Biochemist: How does an antibody cover exposed hydrophobic side chains while satisfying the acids and bases around them? That is the problem posed by this site on an amino acid-binding ACT domain protein from Oscillospiraceae.

The target is: MTIKQLSIFVENKPGRMSDVTHTLKDGNINIRAITTADSSDFGILRLIVDDTDKAIECLKKADYLVKMTNVIAVTAEDKPGGMAAIMKTLYKANISVEYMYSAFLNPSDVTACLILRVDSNENAIEALTDAGFKLLSADDLAKF

The starting Fv is: VH: QITLKESGPTLVKPTQTLTLTCTFSGFNARTEYYRMSWIRQPPGKALEWLASIDDDNDKYYNPSLKSRLTVTKDTSKNQVVLTMTNMDPVDTATYYCARLIPFIGMYWGQGTLVTVSS VL: DIQMTQSPSSLSTSVGDRVTITCRASQDISSMLAWYQQKPGKAPKLLIYDASKLESGVASRFSGSGSGTDFTFTISSLQPEDVATYFCQQLLIETQTFGQGTKLEIK

This is the structural model for those sequences.
């Protein structure tokens, strides 16, 4: 299963990133994970939120350029080698990780969560599931 | 640095289906946002946008032509493909592939002339 | 959809003259407008983005201004190599729309 990542295109101007977070705050949208990517011409703010449809509505109403990307959320227990085991599993399955970032979750039930953009979602889901890793759904992320 | 090259037939008979391929490079198509557009220009006439496709396979079509158009991509080959059905002599035009950069504009391929005639 | 109305449709003027081309959007597009030059038999080339910003490598005689619905493209002193068709494009929404173009000639 995959989840939706929002990609928000941001002008390379001061304060633009802060404006996005304020727009989401005003829409009562919780951010579960966040990272940035930059180019010489623009920045991209990548988000996992609790309510994707509401977030898109709020962002488009504020005239932001927004698109969605299908990504994988995978968890592991917080112990030495937990995250490395995820990476090794994907490497052995010949799956390329294009980028990754951490999610903000409750530590009592989930110790670590990675958001992964990979070259094949189907193959990655199969490899991670076969290796015993727990994948999070959109419903799971909406509850945190 | 971005390279876009259109390829396909230069002559098509009326009622046939046109298939054009845009081969691109100069950016990391696996990790970077991209949106590729097809635009045509009849000789001496204005530009007409046909279709676009982005890196997440979202597709956009000119509403007046949408029943005749299909755009697809093959990321492993760095290709975007346009299919246009039921070609007519009025569809004679130079067909361009272009990459949209948010907040900036488009960077265009060289174009390919497609003539529709018996 | 956002319609782009460009004027004039054609223009014939002398080397050294100031050239002004206008583009009007059917709704507010802020500054999200680009200007292109298309020389005969060639692909379009981006000149101006964000209504007024010069693309790298573009001569300083080219400029753009405006916001909202009304935009102006200017060549301060026309050169022989500027013979081309010029057109605008809105960048606010997913449906791509262009001005009809202005054919510029020297006479």
């Amino acid at each position: 299963m995959t989840i939706k990542q929002l990609s928000i295109f941001v002008e390379n101007k001061p304060g633009r990133m802060s404006d996005v977070t304020h727009t989401l705050k005003d829409g009562n949208i919780n951010i579960r994970a966040i990272t940035t990517a930059d180019s010489s011409d623009f920045g991209i703010l990548r988000l996992i939120v609790d309510d994707t449809d509401k977030a898109i509505e709020c962002l488009k109403k504020a005239d932001y350029l927004v698109k969605m990307t299908n990504v994988i959320a995978v968890t592991a227990e917080d112990k030495p080698g937990g995250m490395a085991a995820i990476m090794k599993t994907l490497y052995k399955a010949n799956i390329s990780v294009e980028y990754m970032y951490s999610a903000f979750l409750n530590p009592s039930d989930v110790t670590a969560c990675l958001i992964l953009r990979v070259d094949s979602n189907e193959n990655a889901i199969e490899a991670l599931t076969d290796a015993g890793f727990k994948l999070l759904s959109a419903d799971d992320l909406a509850k945190f | 640095q971005i390279t876009l090259k259109e390829s396909g037939p230069t002559l098509v008979k009326p009622t046939q289906t046109l298939t054009l391929t845009c081969t691109f490079s100069g950016f990391n198509a696996r990790t970077e946002y991209y949106r590729m557009s097809w635009i045509r220009q009849p000789p001496g006439k204005a530009l007409e946008w046909l279709a676009s496709i982005d890196d997440d396979n979202d597709k956009y079509y000119n509403p007046s032509l949408k029943s005749r158009l299909t755009v697809t991509k093959d990321t492993s080959k760095n290709q975007v493909v346009l299919t246009m059905t039921n070609m007519d002599p009025v569809d004679t035009a130079t067909y361009y592939c272009a990459r949209l950069i948010p907040f900036i504009g488009m960077y265009w391929g060289q174009g390919t002339l497609v003539t529709v005639s018996s | 959809d956002i319609q782009m109305t460009q004027s004039p449709s054609s223009l014939s003027t002398s080397v050294g003259d100031r050239v002004t081309i206008t583009c009007r959007a059917s709704q507010d597009i802020s500054s999200m407008l680009a200007w292109y030059q298309q020389k005969p038999g060639k692909a379009p080339k981006l000149l101006i983005y964000d209504a007024s910003k010069l693309e790298s490598g573009v001569a300083s005689r080219f400029s753009g201004s405006g916001s909202g619905t009304d935009f102006t493209f200017t060549i301060s002193s026309l050169q022989p190599e500027d013979v081309a068709t010029y057109f605008c494009q809105q960048l606010l929404i997913e449906t791509q729309t262009f001005g009809q173009g202005t054919k510029l000639e020297i006479k």

Structural biologist: Every structure and shift in binding here is a computed prediction, not an observation. HC and LC mark the binder's heavy and light chains, numbered sequentially along each; residues without a prefix are the target's.

Biochemist: In the first trial, HC D54 grazes K67 and LC M32 rests on L65. Say we introduce HC D54E and LC M32F. Gain, loss, or no real difference?

Structural biologist: A predicted gain, so both stay. HC E54 forms a salt bridge with K67, and LC F32 covers D63, Y64 and L65. The longer acid and the broad ring may each help.

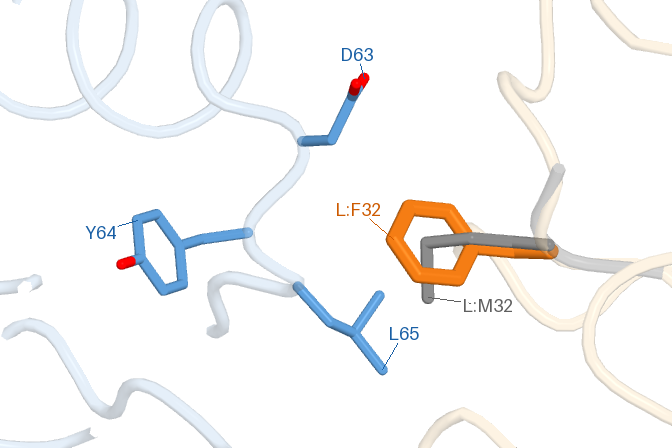
LC M32F near D63, Y64 and L65, with the old binder overlaid on the new pose, the old side chain gray, the new one orange and target residues blue. Only one of the repeated predictions is pictured each time, with dashes for its possible hydrogen bonds; the text counts only contacts that most of the models share.

Biochemist: HC D56 now touches E98 and Y99 and pairs with R117, while HC P102, in CDR-H3, lies against F9 and F42. True or false: HC D56E with HC P102A alters binding very little.

Structural biologist: False; predicted binding deteriorates, and neither is kept. The glutamate pairs with R46, K67 and R117, and alanine still meets both rings. Losing proline's rigidity may outweigh the added salt bridges.

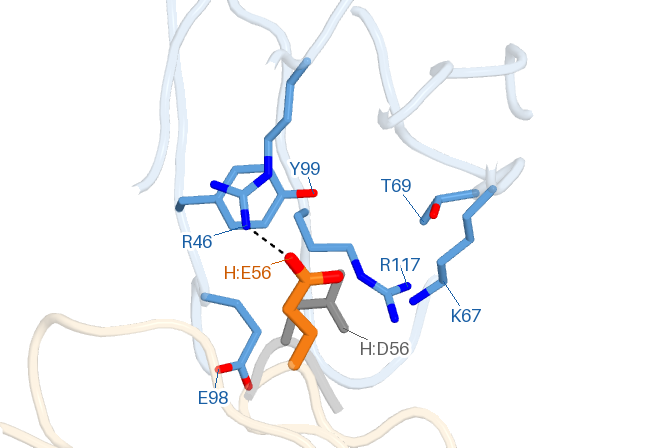
HC D56E with R46, K67, Y99 and R117.

Biochemist: HC E54 pairs with K67, and HC P102 sits on F9 and F42. Does the antibody bind better with HC E54L and HC P102R?

Structural biologist: No, far worse by prediction, so both are dropped. No reliable binding geometry emerges. I can only infer that removing a salt bridge and forcing a long cation against the aromatic patch is costly.

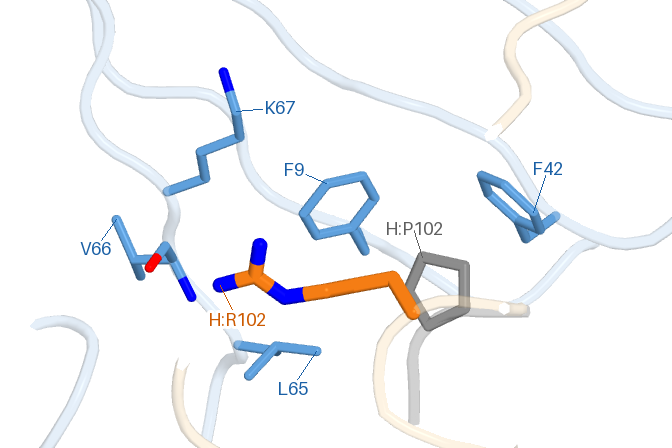
HC P102R overlaid on the earlier design's pose, near F9, F42 and L65.

Biochemist: Next, HC P102W replaces that same proline, and LC L92I replaces a leucine that brushes L65. True or false: this binds less well than the best design so far.

Structural biologist: True, as modelled, and neither stays. Tryptophan reaches L65 as well as F9 and F42, while isoleucine remains marginal. Extra bulk apparently cannot substitute for proline's shape.

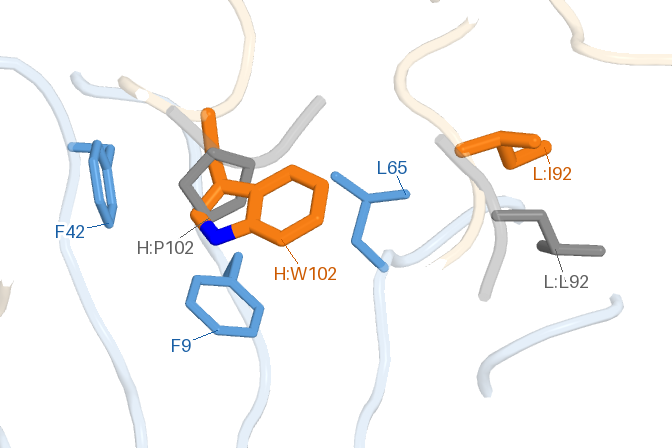
HC P102W and LC L92I with F9, F42 and L65.

Biochemist: HC N57 skims E98, R117 and D119, and LC S30 hydrogen-bonds to D63. Say whether HC N57K with LC S30L raises binding.

Structural biologist: It doesn't; predicted binding is flat, and the pair is set aside. Lysine gains a salt bridge to E98, but leucine gives up the hydrogen bond. The effects may cancel.

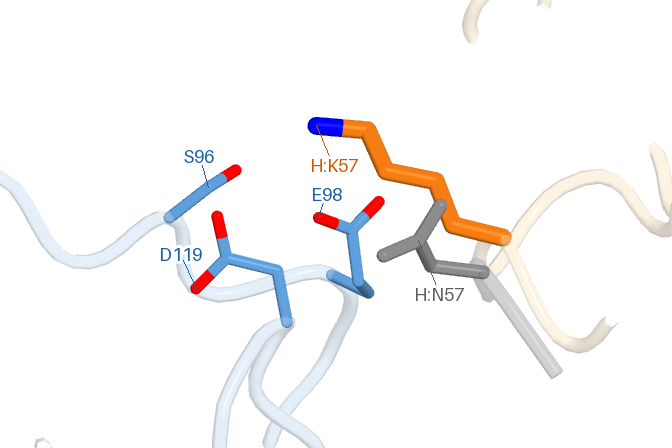
HC N57K beside S96, E98 and D119.

Biochemist: HC F103 contacts F9, V10, E11 and F42, sharing both rings with HC P102. Say we combine HC P102W and HC F103L. Gain, loss, or neither?

Structural biologist: A predicted loss, so neither is retained. Tryptophan again covers F9, F42 and L65, and leucine trades F42 for L65. Every trial replacing this proline has lost ground, which casts suspicion there, though it never changes alone.

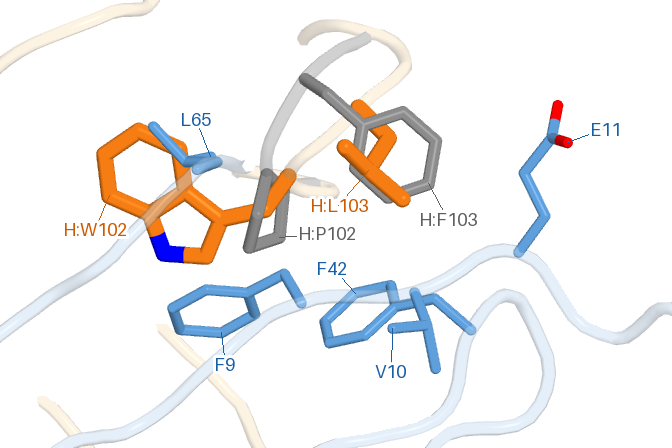
HC F103L and HC P102W with F9, V10, E11, F42 and L65.

Biochemist: HC D55 has only glancing contact with R46 and E98. True or false: HC D55S, together with HC F103L on the F9 patch, makes little difference.

Structural biologist: False; computed binding improves, and both carry forward. Leucine lies against F9, V10, E11 and L65, while serine hardly reaches E98. Leucine may fit better beside an intact proline, or removing an acid near E98 may ease repulsion.

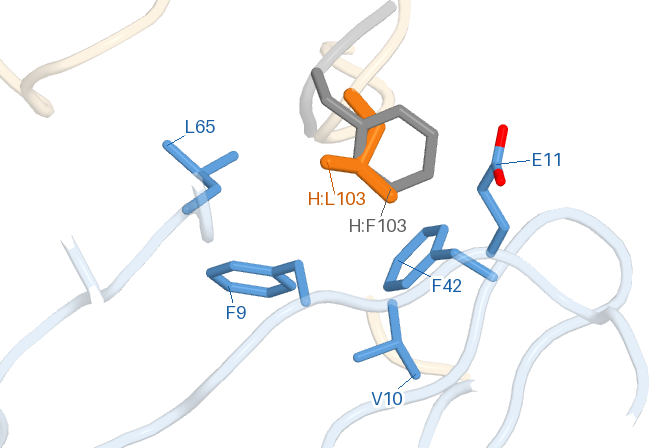
HC F103L among F9, V10, E11, F42 and L65.

Biochemist: HC L103 now occupies that patch, and LC L91 just brushes L65. Is binding better with HC L103Q and LC L91T?

Structural biologist: No, it is predicted to be much worse, so both leucines stay. Glutamine hydrogen-bonds to the F9 backbone but packs only against L65, and threonine remains peripheral. That bond probably cannot repay the lost hydrophobic burial.

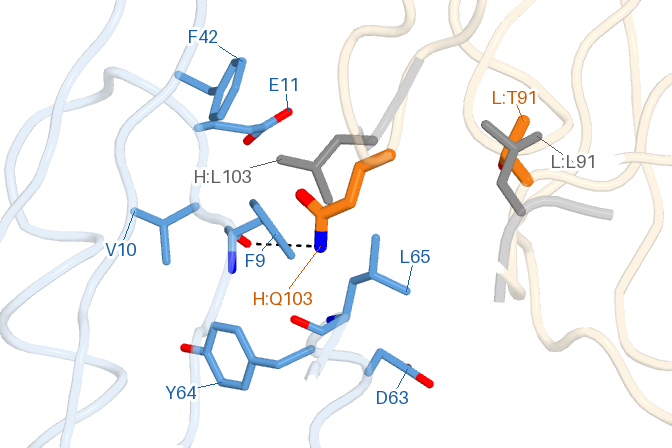
HC L103Q and LC L91T near F9, V10, E11 and L65.

Biochemist: HC D56 makes a backbone hydrogen bond with R117, and HC L103 spans F9 and L65. True or false: HC D56W with HC L103F weakens binding.

Structural biologist: True, sharply so in the prediction; both are discarded. Tryptophan meets I44, R46, K67 and Y99, and phenylalanine regains F42, but LC K53 loses its salt bridge to E11 and LC F32 leaves Y64. The added bulk may displace neighbouring contacts.

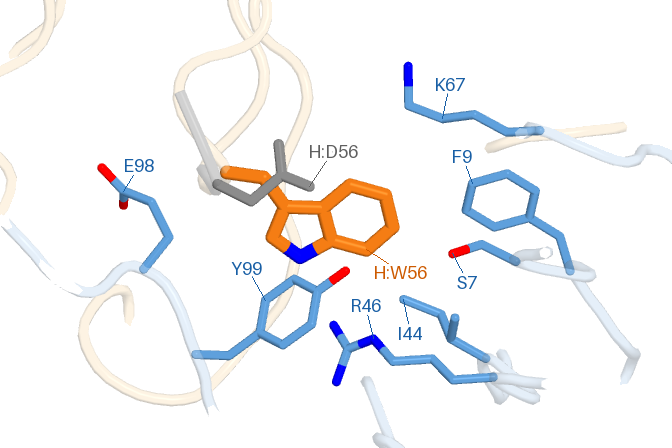
HC D56W with I44, R46, K67 and Y99.

Biochemist: HC D58 pairs with K67 and R117 and hydrogen-bonds to T69, while HC L103 covers its patch. Say whether HC D58Y with HC L103A raises binding.

Structural biologist: It doesn't; expected binding falls steeply, and neither is kept. Tyrosine leans on K67 and T69 without the salt bridges, and alanine scarcely reaches L65. The design probably loses a charged anchor and a hydrophobic one together.

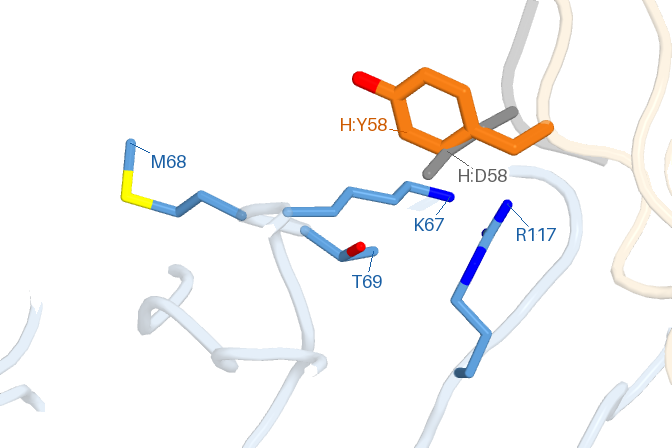
HC D58Y with K67, M68, T69 and R117.

Biochemist: HC Y33 nestles against F9, F42 and I44, and LC L92 grazes L65. Suppose we make HC Y33R and LC L92Y. Gain, loss, or no difference?

Structural biologist: A large predicted loss, so both are rejected. The complex is too uncertain to read contacts from, but arginine plausibly suits that nonpolar cluster much less than a ring does.

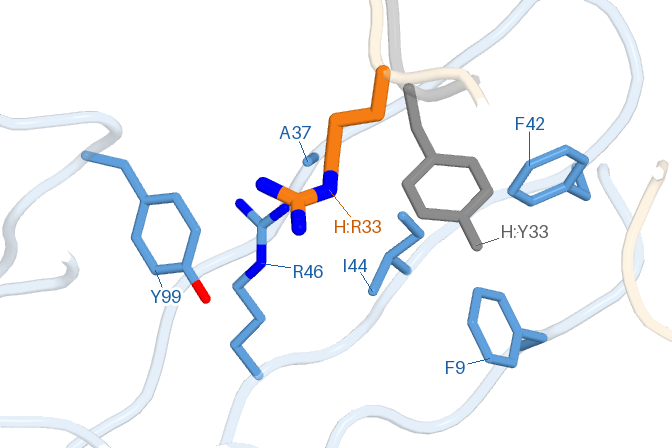
HC Y33R overlaid on the earlier design's pose, near F9, F42, I44 and R46.

Biochemist: HC I104 has no consistent target contact, and LC L92 still only skims L65. True or false: HC I104K with LC L92F hardly affects binding.

Structural biologist: False; modelled binding improves, and both join the best design so far. Phenylalanine packs against K60, perhaps along its hydrocarbon stem, and LC E94 now touches K67. HC K104 finds no steady partner, so contacts don't explain any share it has.

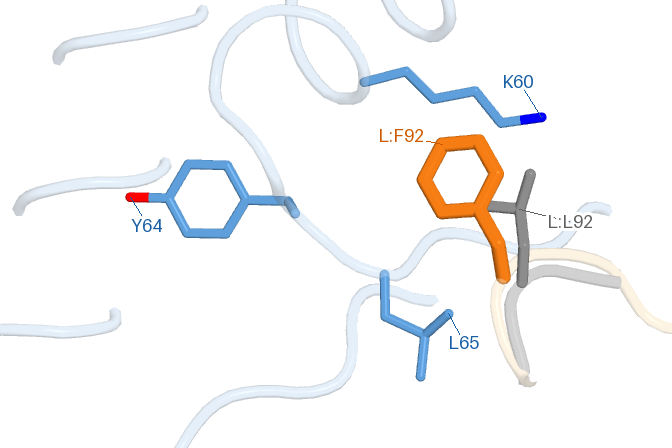
LC L92F with K60, Y64 and L65.

Biochemist: HC D56 now hydrogen-bonds with Y99 and R117, and LC E94 rests on K67. Do HC D56E and LC E94D improve binding?

Structural biologist: No, the prediction is worse, and neither stays. HC E56 gains salt bridges to R46 and K67 but loses the Y99 hydrogen bond, while LC D94 loses steady contact. Charge is conserved, so side-chain length likely matters.

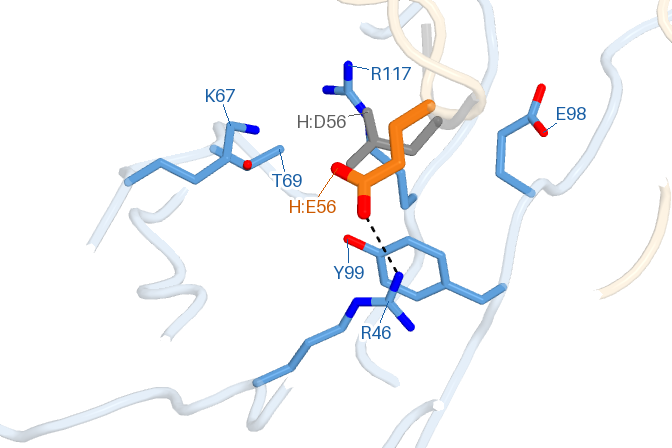
HC D56E among R46, K67, Y99 and R117.

Biochemist: LC F92 touches K60, and LC E94 touches K67. True or false: with LC F92M and LC E94D, the antibody no longer binds as well.

Structural biologist: False; it is expected to bind about as well, though the changes aren't adopted. Both contacts go, but LC I93 settles against F9 and L65 and HC D56 pairs with K67, possibly compensating. This hints that HC D56E was the liability in the previous trial.

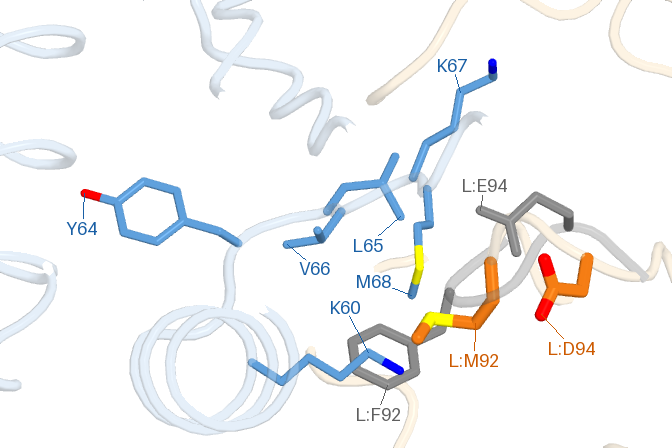
LC F92M and LC E94D with K60, L65 and K67.

Biochemist: HC D58 still holds K67, T69 and R117, and LC L91 lies at the edge of L65. Say whether HC D58W with LC L91T raises binding.

Structural biologist: It doesn't; predicted binding drops greatly, so neither is taken. Tryptophan rests on N70 and R117, and threonine barely meets L65. The missing salt bridges are a likely cause, although LC L91T also appeared in another large loss.

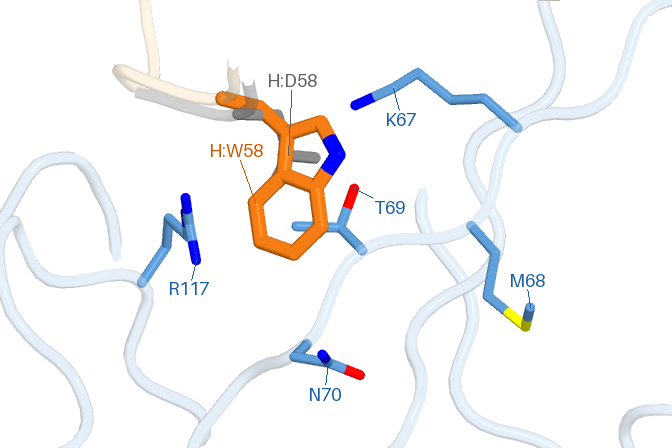
HC D58W with K67, T69, N70 and R117.

Biochemist: HC L103 contacts F9, V10, E11 and L65, and LC F32 covers D63, Y64 and L65. Say we introduce HC L103T and LC F32L. Gain, loss, or neither?

Structural biologist: A large computed loss, and both are dropped. Threonine misses L65, while LC L32 keeps only L65. The smaller side chains probably leave this surface poorly covered.

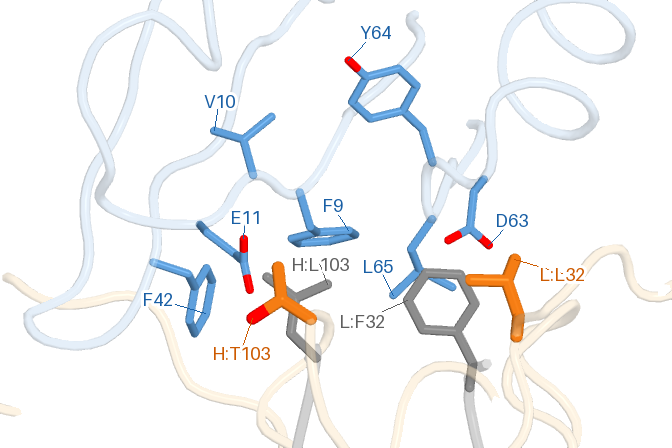
HC L103T and LC F32L with F9, V10, E11, D63, Y64 and L65.

Biochemist: Which design ranks highest overall?

Structural biologist: The one carrying HC D54E, HC D55S, HC F103L, HC I104K, LC M32F and LC L92F. It is predicted to bind far better than the start, with a confidently modelled interface.

Its sequence is: VH: QITLKESGPTLVKPTQTLTLTCTFSGFNARTEYYRMSWIRQPPGKALEWLASIESDNDKYYNPSLKSRLTVTKDTSKNQVVLTMTNMDPVDTATYYCARLIPLKGMYWGQGTLVTVSS VL: DIQMTQSPSSLSTSVGDRVTITCRASQDISSFLAWYQQKPGKAPKLLIYDASKLESGVASRFSGSGSGTDFTFTISSLQPEDVATYFCQQLFIETQTFGQGTKLEIK

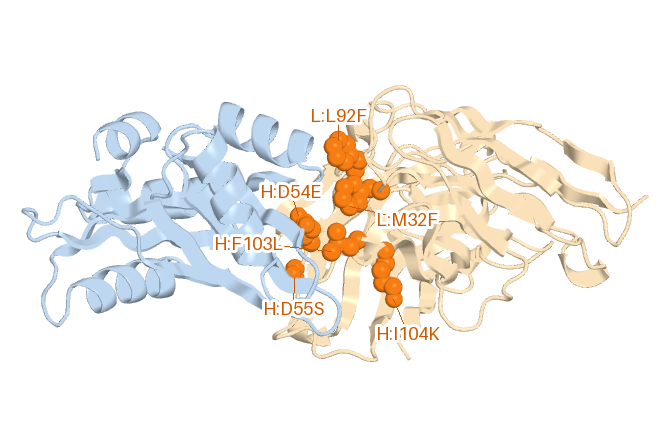
The whole final complex, with the target pale blue, the binder pale orange and side chains that differ from the start as orange spheres.

Biochemist: So what does this target want from a binder?

Structural biologist: Changes came in pairs, so individual roles are inferred. The predictions favor close nonpolar packing around F9, F42 and L65: a ring at HC 33, proline at HC 102, leucine at HC 103, and phenylalanine at LC 32 extending over D63 and Y64. LC 92 appears more tolerant, taking phenylalanine or methionine.

Beside that patch, they favor acids of suitable reach: glutamate at HC 54 for K67, aspartate at HC 58 for K67 and R117, and aspartate at HC 56 by Y99. They disfavor bulky rings at HC 56 or HC 58, arginine against the aromatic patch, and small or polar residues at HC 103. Extra salt bridges alone do not ensure better predicted binding; the side chains must also fit.